User: The target is an RNA polymerase sigma-70 domain protein from Desulfobacterales: MTDEILKKEREILHACIVLGQKDPIVAEYWKLIYNTVRKTYKIHGVSYDEDCLNILRNKVFIQLFKNDCRKLRQYKEELGQGLAAWIKLITIQTVQNSFRATIRISKIPVVPIDDINLSNNPDDDENKMAVREALKRLNNEDKLIIELFYYKGLSLDDIALIMKKKKGSIATQKTRAIQKLKKII

The starting minibinder is: MRRIRYKNLTREELEKGFEYYKKFFEEDFREELKEYGNLDEGDEDYIILYKEFQENLEALREMFFD

In silico complex, binder last:
């Protein structure tokens, strides 16, 4: 039983890292990752929809494969934990990073974009409305960068890939967008 | 699904495994800080990244010791 699981994990890992075949790892761990994303949202009391779950699942696979499968190459079977356990941990890390939007917004003068019931405090709702209206006054690229970085918790690398720009350009644009937003509010 | 542990490991072996993976979470934290530029420890972005790092370490501890 355990030997069969380890053999399958070895084959899946070999296919991805050595042969460049990513389909077996996606097929095997798709449900584990999806369920782990959903459970992590539930544990932290953060509201979600299917789009959020799908975005984060895809981001987890990107994290596993990027830099020549760096995260997958870190796995060591001899340390006693299975590959599924390591992938679950990377999934938790990825989802926790996505919570940056909620945490950053509550700690930074930019009020969160609220398309869910995150707060019952009326004063917080007024501040969220003001920032949301200020965000509408930014150009589309600035608004998108703030949405992806602060509210969706994507890395600057991920945003650069999505927007087809250099990471340094995204970082500079993000800083300027925050400064513009602070001036409007 | 429950955590799968394939071997009976001593506490010392579990600690070595934890320290092995912890190193990569430390590297991740340092790389994230570099993406934000020159953050000092009082910066809101630093505080957020540090909290994420600590939560990831807690999840790693649960993987090995719970």
């Amino acid at each position: 039983m355990t030997d069969e699981i380890l053999k399958k994990e070895r084959e899946i890992l070999h296919a991805c890292i050595v042969l460049g075949q990513k389909d077996p790892i996606v097929a095997e761990y798709w449900k584990l990752i999806y369920n782990t994303v959903r459970k992590t949202y539930k544990i932290h009391g953060v509201s979600y929809d299917e789009d959020c779950l799908n975005i984060l699942r895809n981001k987890v696979f990107i994290q596993l494969f990027k830099n020549d499968c760096r995260k997958l190459r870190q796995y060591k079977e001899e340390l006693g934990q299975g590959l599924a356990a390591w992938i679950k941990l990377i999934t938790i890390q990825t989802v926790q990073n996505s919570f940056r939007a909620t945490i950053r917004i509550s700690k930074i003068p930019v009020v969160p974009i609220d398309d869910i019931n995150l707060s019952n405090n009326p004063d917080d709702d007024e501040n969220k409305m003001a920032v949301r209206e200020a965000l509408k006054r930014l150009n589309n690229e600035d608004k998108l960068i703030i949405e992806l970085f602060y509210y969706k918790g994507l890395s600057l690398d991920d945003i650069a890939l999505i927007m087809k720009k250099k990471k340094g350009s995204i970082a500079t644009q993000k800083t300027r967008a925050i400064q513009k937003l602070k001036k409007i509010i | 699904m429950r955590r799968i542990r394939y071997k009976n490991l001593t506490r010392e072996e579990l600690e070595k495994g934890f320290e092995y993976y912890k190193k990569f979470f430390e590297e991740d934290f340092r790389e994230e800080l570099k993406e934000y530029g020159n953050l000092d420890e009082g910066d809101e972005d630093y505080i957020i990244l540090y909290k994420e790092f600590q939560e990831n370490l807690e999840a790693l501890r649960e993987m090995f010791f719970d």

Advisor: All structures and outcomes here are computed predictions, with no binding measured.

User: With F24N, does the binder become less sticky toward the target?

Advisor: Yes, it is predicted to be far less sticky. Asparagine still meets target Q74, as phenylalanine does, but hydrogen bonds to target Q93 and R104 disappear elsewhere. The broad ring may help seat the binder's first helix.

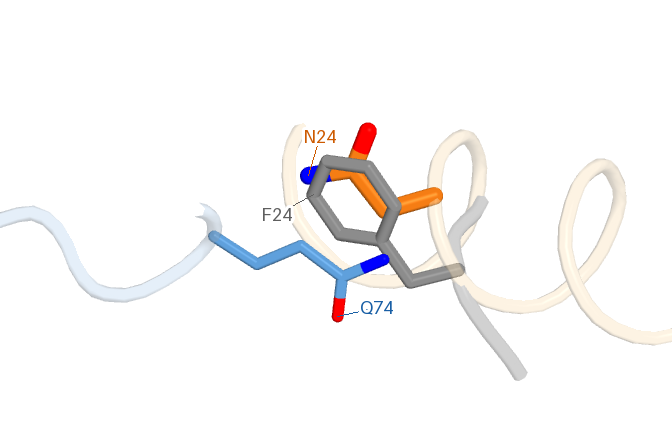
F24N beside target Q74, with the old side chain gray, the new one orange and target residues blue. These views use one predicted model apiece and draw its polar contacts as dashes; the description keeps to bonds found in a majority of the models.

User: Does A59G improve binding, or is it a liability?

Advisor: Neither; it is predicted to be neutral. This alanine in the binder's second helix only grazes target L89 and I92, and glycine still grazes L89, so the methyl group seems to contribute little.

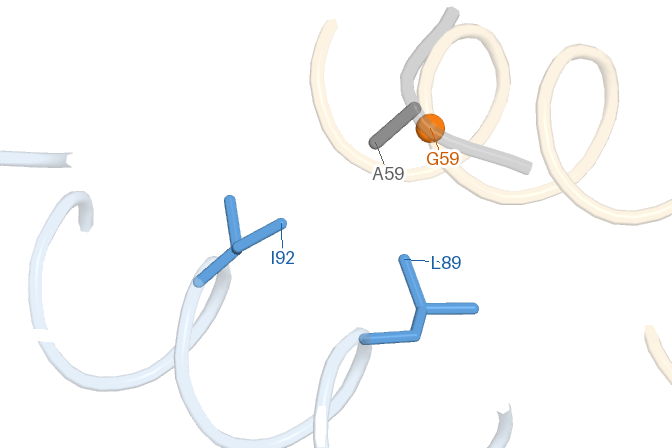
A59G with target L89 and I92.

User: Report the expected binding outcome of L49D relative to the baseline.

Advisor: Likely impaired. The second-helix leucine hardly reaches target R100, whereas aspartate rests against it and forms a salt bridge with target R104. Those gains don't explain the decline, though binder D28 also loses its hydrogen bond to target Q93.

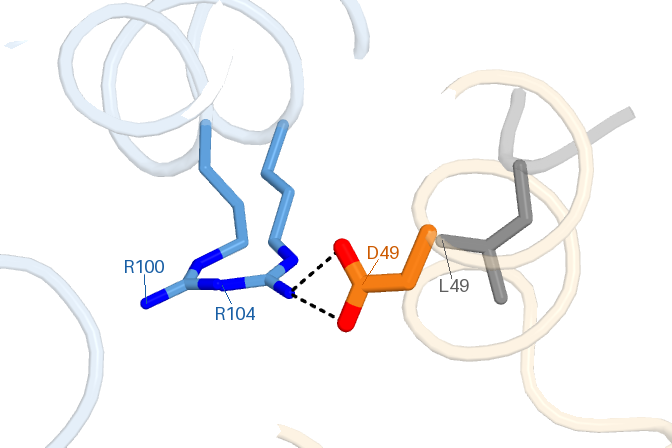
L49D with target R100 and R104.

User: Tell me if G17Y compromises binding.

Advisor: Yes, predicted binding is severely compromised. This first-helix glycine just brushes target L79, and with tyrosine the binder cannot be placed reliably. There may be no room for a bulky ring.

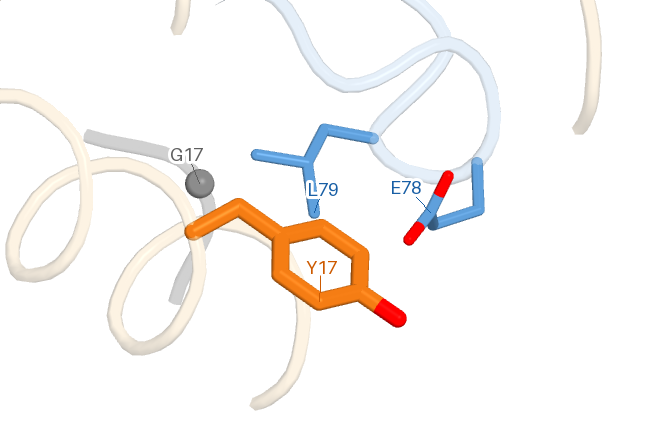
G17Y with target E78 and L79.

User: How does Y21E/E55S alter the way the binder recognises the target?

Advisor: Predicted recognition worsens sharply, with no dependable binding arrangement. In the baseline, binder Y21 nestles against target Y75, L79 and W86 and hydrogen-bonds to the K76 backbone, while binder E55 only skims target H44 and Q96. Putting a charge into that hydrophobic patch is the likelier cause, though neither substitution is tested alone.

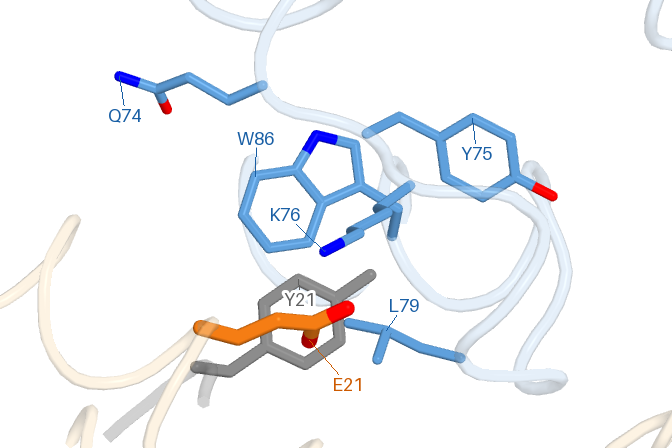
Y21E with target Y75, K76, L79 and W86.

User: Does E35V make the binder less sticky?

Advisor: No, it is modelled as about equally sticky. The first-helix glutamate forms a salt bridge with target K167 but also sits near the negative target D157. Valine only brushes target L156 and K167, so losing both an attraction and a repulsion may even out.

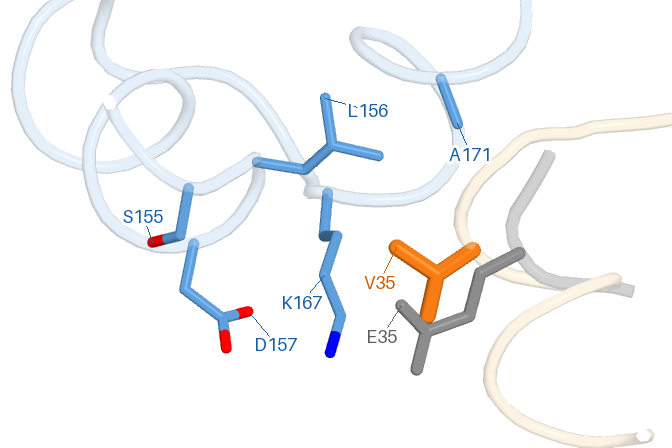
E35V with target L156, D157 and K167.

User: Is I48E an improvement or a liability?

Advisor: Neither; predicted binding stays about the same. The second-helix isoleucine lies against target I103 and R104, while glutamate makes only glancing contact with target I103 and K107. Close hydrophobic contact here appears dispensable.

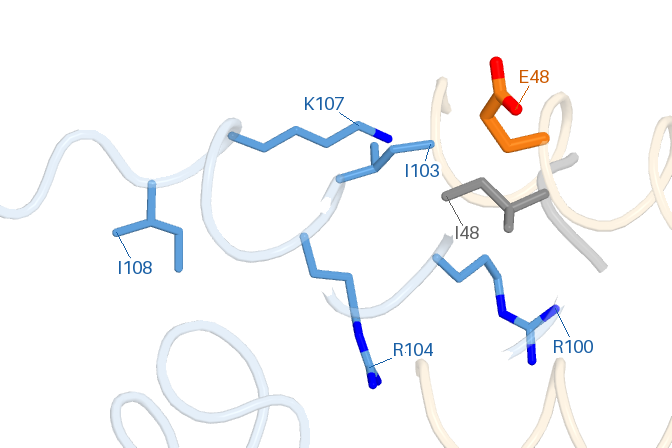
I48E with target I103, R104 and K107.

User: Report the expected outcome of L60A against the baseline.

Advisor: Likely comparable. Alanine keeps the second helix in contact with target L89, and binder N56 gains hydrogen bonds to target Q96 and N97, which may make up for the smaller side chain.

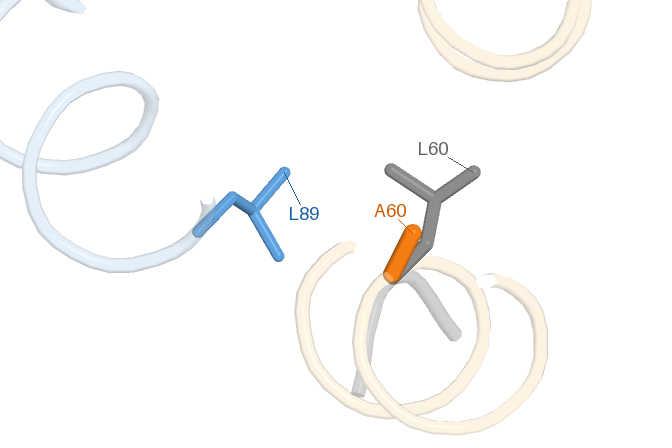
L60A with target L89.

User: Tell me if D28S/E55H compromises binding.

Advisor: Yes, it is predicted to weaken it. Serine keeps the aspartate's hydrogen bond to target Q93 but loses its salt bridge with target K71. Binder position 55 stays peripheral, now near target I92 and Q96, and binder D45 loses its bridge to target K174. The missing charge pairs may matter, but the substitutions' effects can't be separated.

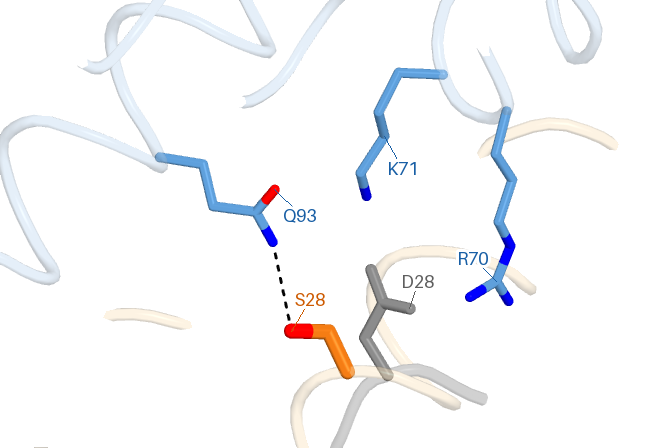
D28S with target R70, K71 and Q93.

User: How does N56S alter recognition?

Advisor: Predicted recognition is essentially unchanged. The second-helix asparagine leans on target Q93, which the shorter serine scarcely reaches. Binder E55 settles against target Q96, perhaps compensating.

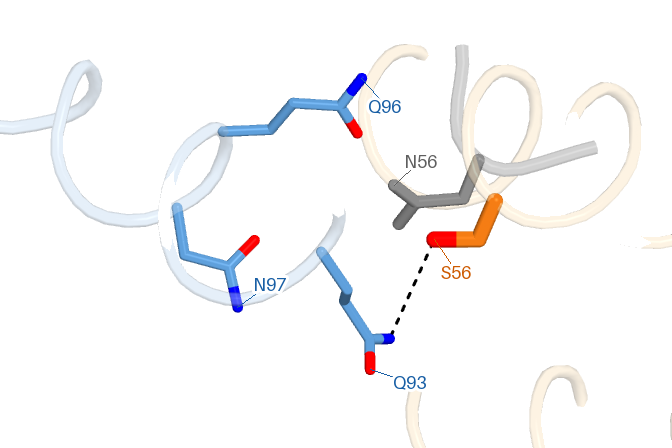
N56S with target Q93, Q96 and N97.

User: With Y21P, does the binder become less sticky?

Advisor: Yes, far less sticky in the prediction. Proline meets target L89 instead of the tyrosine's patch of target Y75, L79 and W86. The binder shifts, and its F25 leaves target W86. Proline can distort a helix, but both designs lacking binder Y21 fare badly, suggesting the tyrosine itself matters.

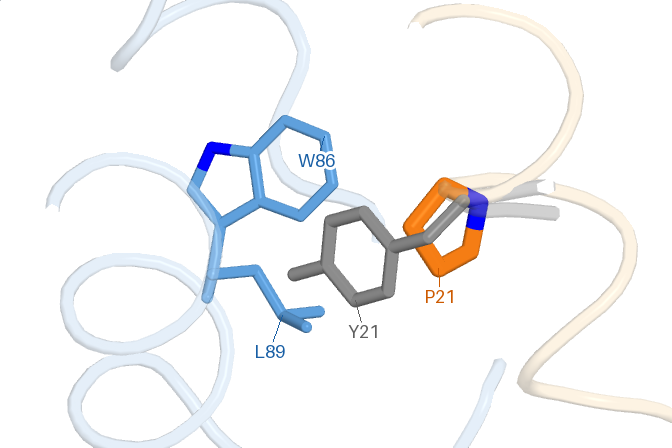
Y21P with target W86 and L89, the old binder overlaid on the new pose.

User: Does E27V/F64K improve binding, or is it a liability?

Advisor: It is a large predicted liability, leaving no trustworthy placement. In the baseline, binder E27 forms a salt bridge with target R70, and binder F64 rests on target Q81. Valine cannot pair charges and lysine has no flat ring, so either or both could be responsible.

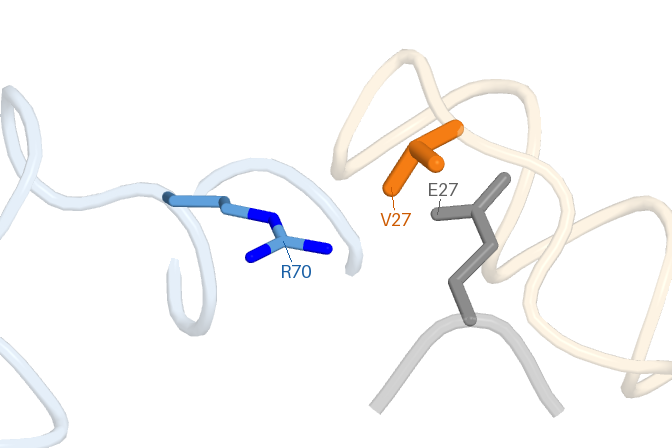
E27V with target R70, the variant overlaid on the earlier design's pose.

User: Report the expected outcome of I4F relative to the baseline.

Advisor: Likely improved, and this design becomes the baseline. The loop isoleucine only skirts target G80, Q81 and G82. Phenylalanine lies against target A85, and its backbone hydrogen-bonds to that of target G82. The larger hydrophobic surface plausibly holds the loop closer.

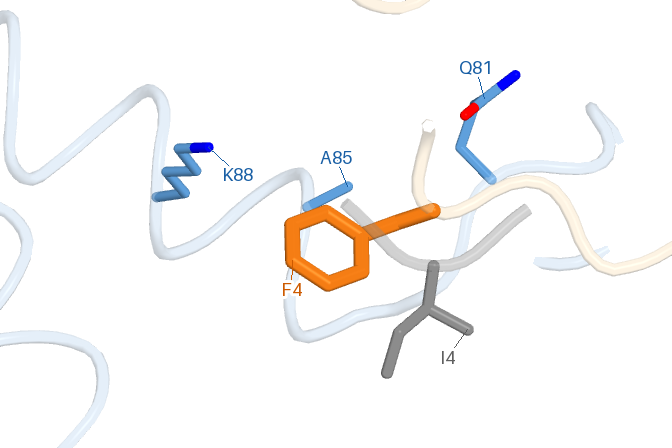
I4F with target Q81, A85 and K88.

User: Tell me if adding D28Y/Y36E compromises binding.

Advisor: It doesn't; it strengthens predicted binding, and both substitutions join I4F in the baseline. Binder position 28 trades a salt bridge with target K71 and a hydrogen bond to target Q93 for close contact with Q93 and a hydrogen bond to target N97. Position 36 gives up contact with target F149 and a hydrogen bond to target R104, gaining salt bridges with target R100 and R104 and a backbone hydrogen bond with target K174. Binder D45 also pairs with R104. An acid plausibly suits this basic patch, but neither substitution can take the credit alone.

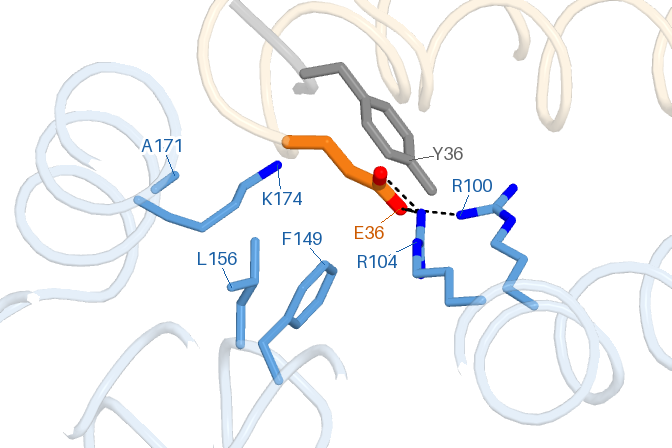
Y36E with target R100, R104, F149 and K174.

User: How does L9Y/F64Y alter recognition?

Advisor: Predicted recognition worsens, so the baseline stays. In the binder's loop, Y9 presses on target G80, which leucine only brushes. Binder Y64 keeps the contact with target Q81 and adds a hydrogen bond to the target L79 backbone. However, binder Y6 loses its backbone hydrogen bond to G80 and its contact with Q81, and binder Y21 leaves L79. The new tyrosines may displace more useful interactions, though their separate roles are unknown.

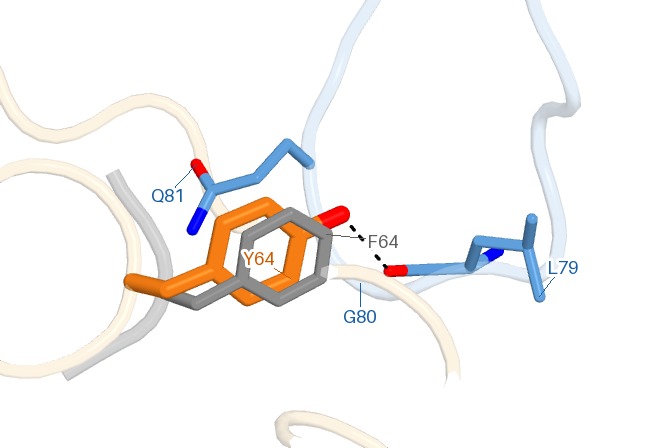
F64Y with target L79, G80 and Q81.

User: Which design is best overall?

Advisor: I4F/D28Y/Y36E, which has a confidently modelled interface and is predicted to bind far better than the start: MRRFRYKNLTREELEKGFEYYKKFFEEYFREELKEEGNLDEGDEDYIILYKEFQENLEALREMFFD

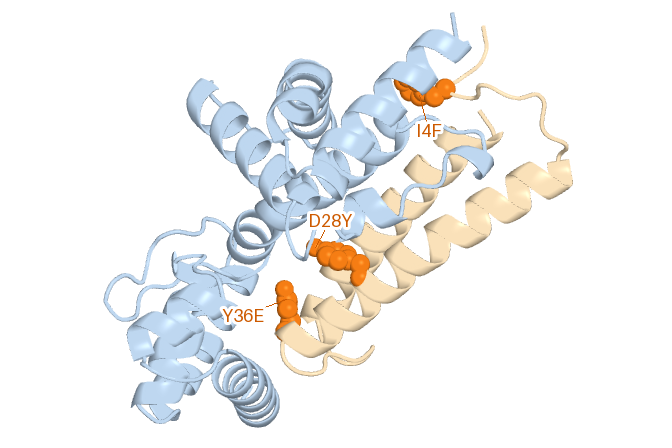
The final complex, with the target pale blue, the binder pale orange and the I4F/D28Y/Y36E side chains as orange spheres.

User: What does this target want from a binder?

Advisor: The predictions favor an aromatic face on the first helix: binder Y20, Y21, F24 and F25 cover target Q74 to K76, L79, W86 and L89, with the strongest evidence for Y21 and F24. In the loop, they favor binder F4 against target A85, with binder Y6 keeping its backbone bond to target G80.

They also favor binder Y28, beside target Q93 and N97, together with binder E36. The latter joins binder E32, D45 and E52 in presenting acids to target R100, R104 and K174. Binder positions 35, 48, 56, 59 and 60 each tolerate the substitution tried.

The predictions argue against removing the rings at binder positions 21 and 24, a bulky residue at 17, and aspartate at 49, as well as the pairs D28S/E55H, E27V/F64K and L9Y/F64Y. A new salt bridge or hydrogen bond does not by itself ensure better predicted binding, so weigh it against what the rest of the interface loses.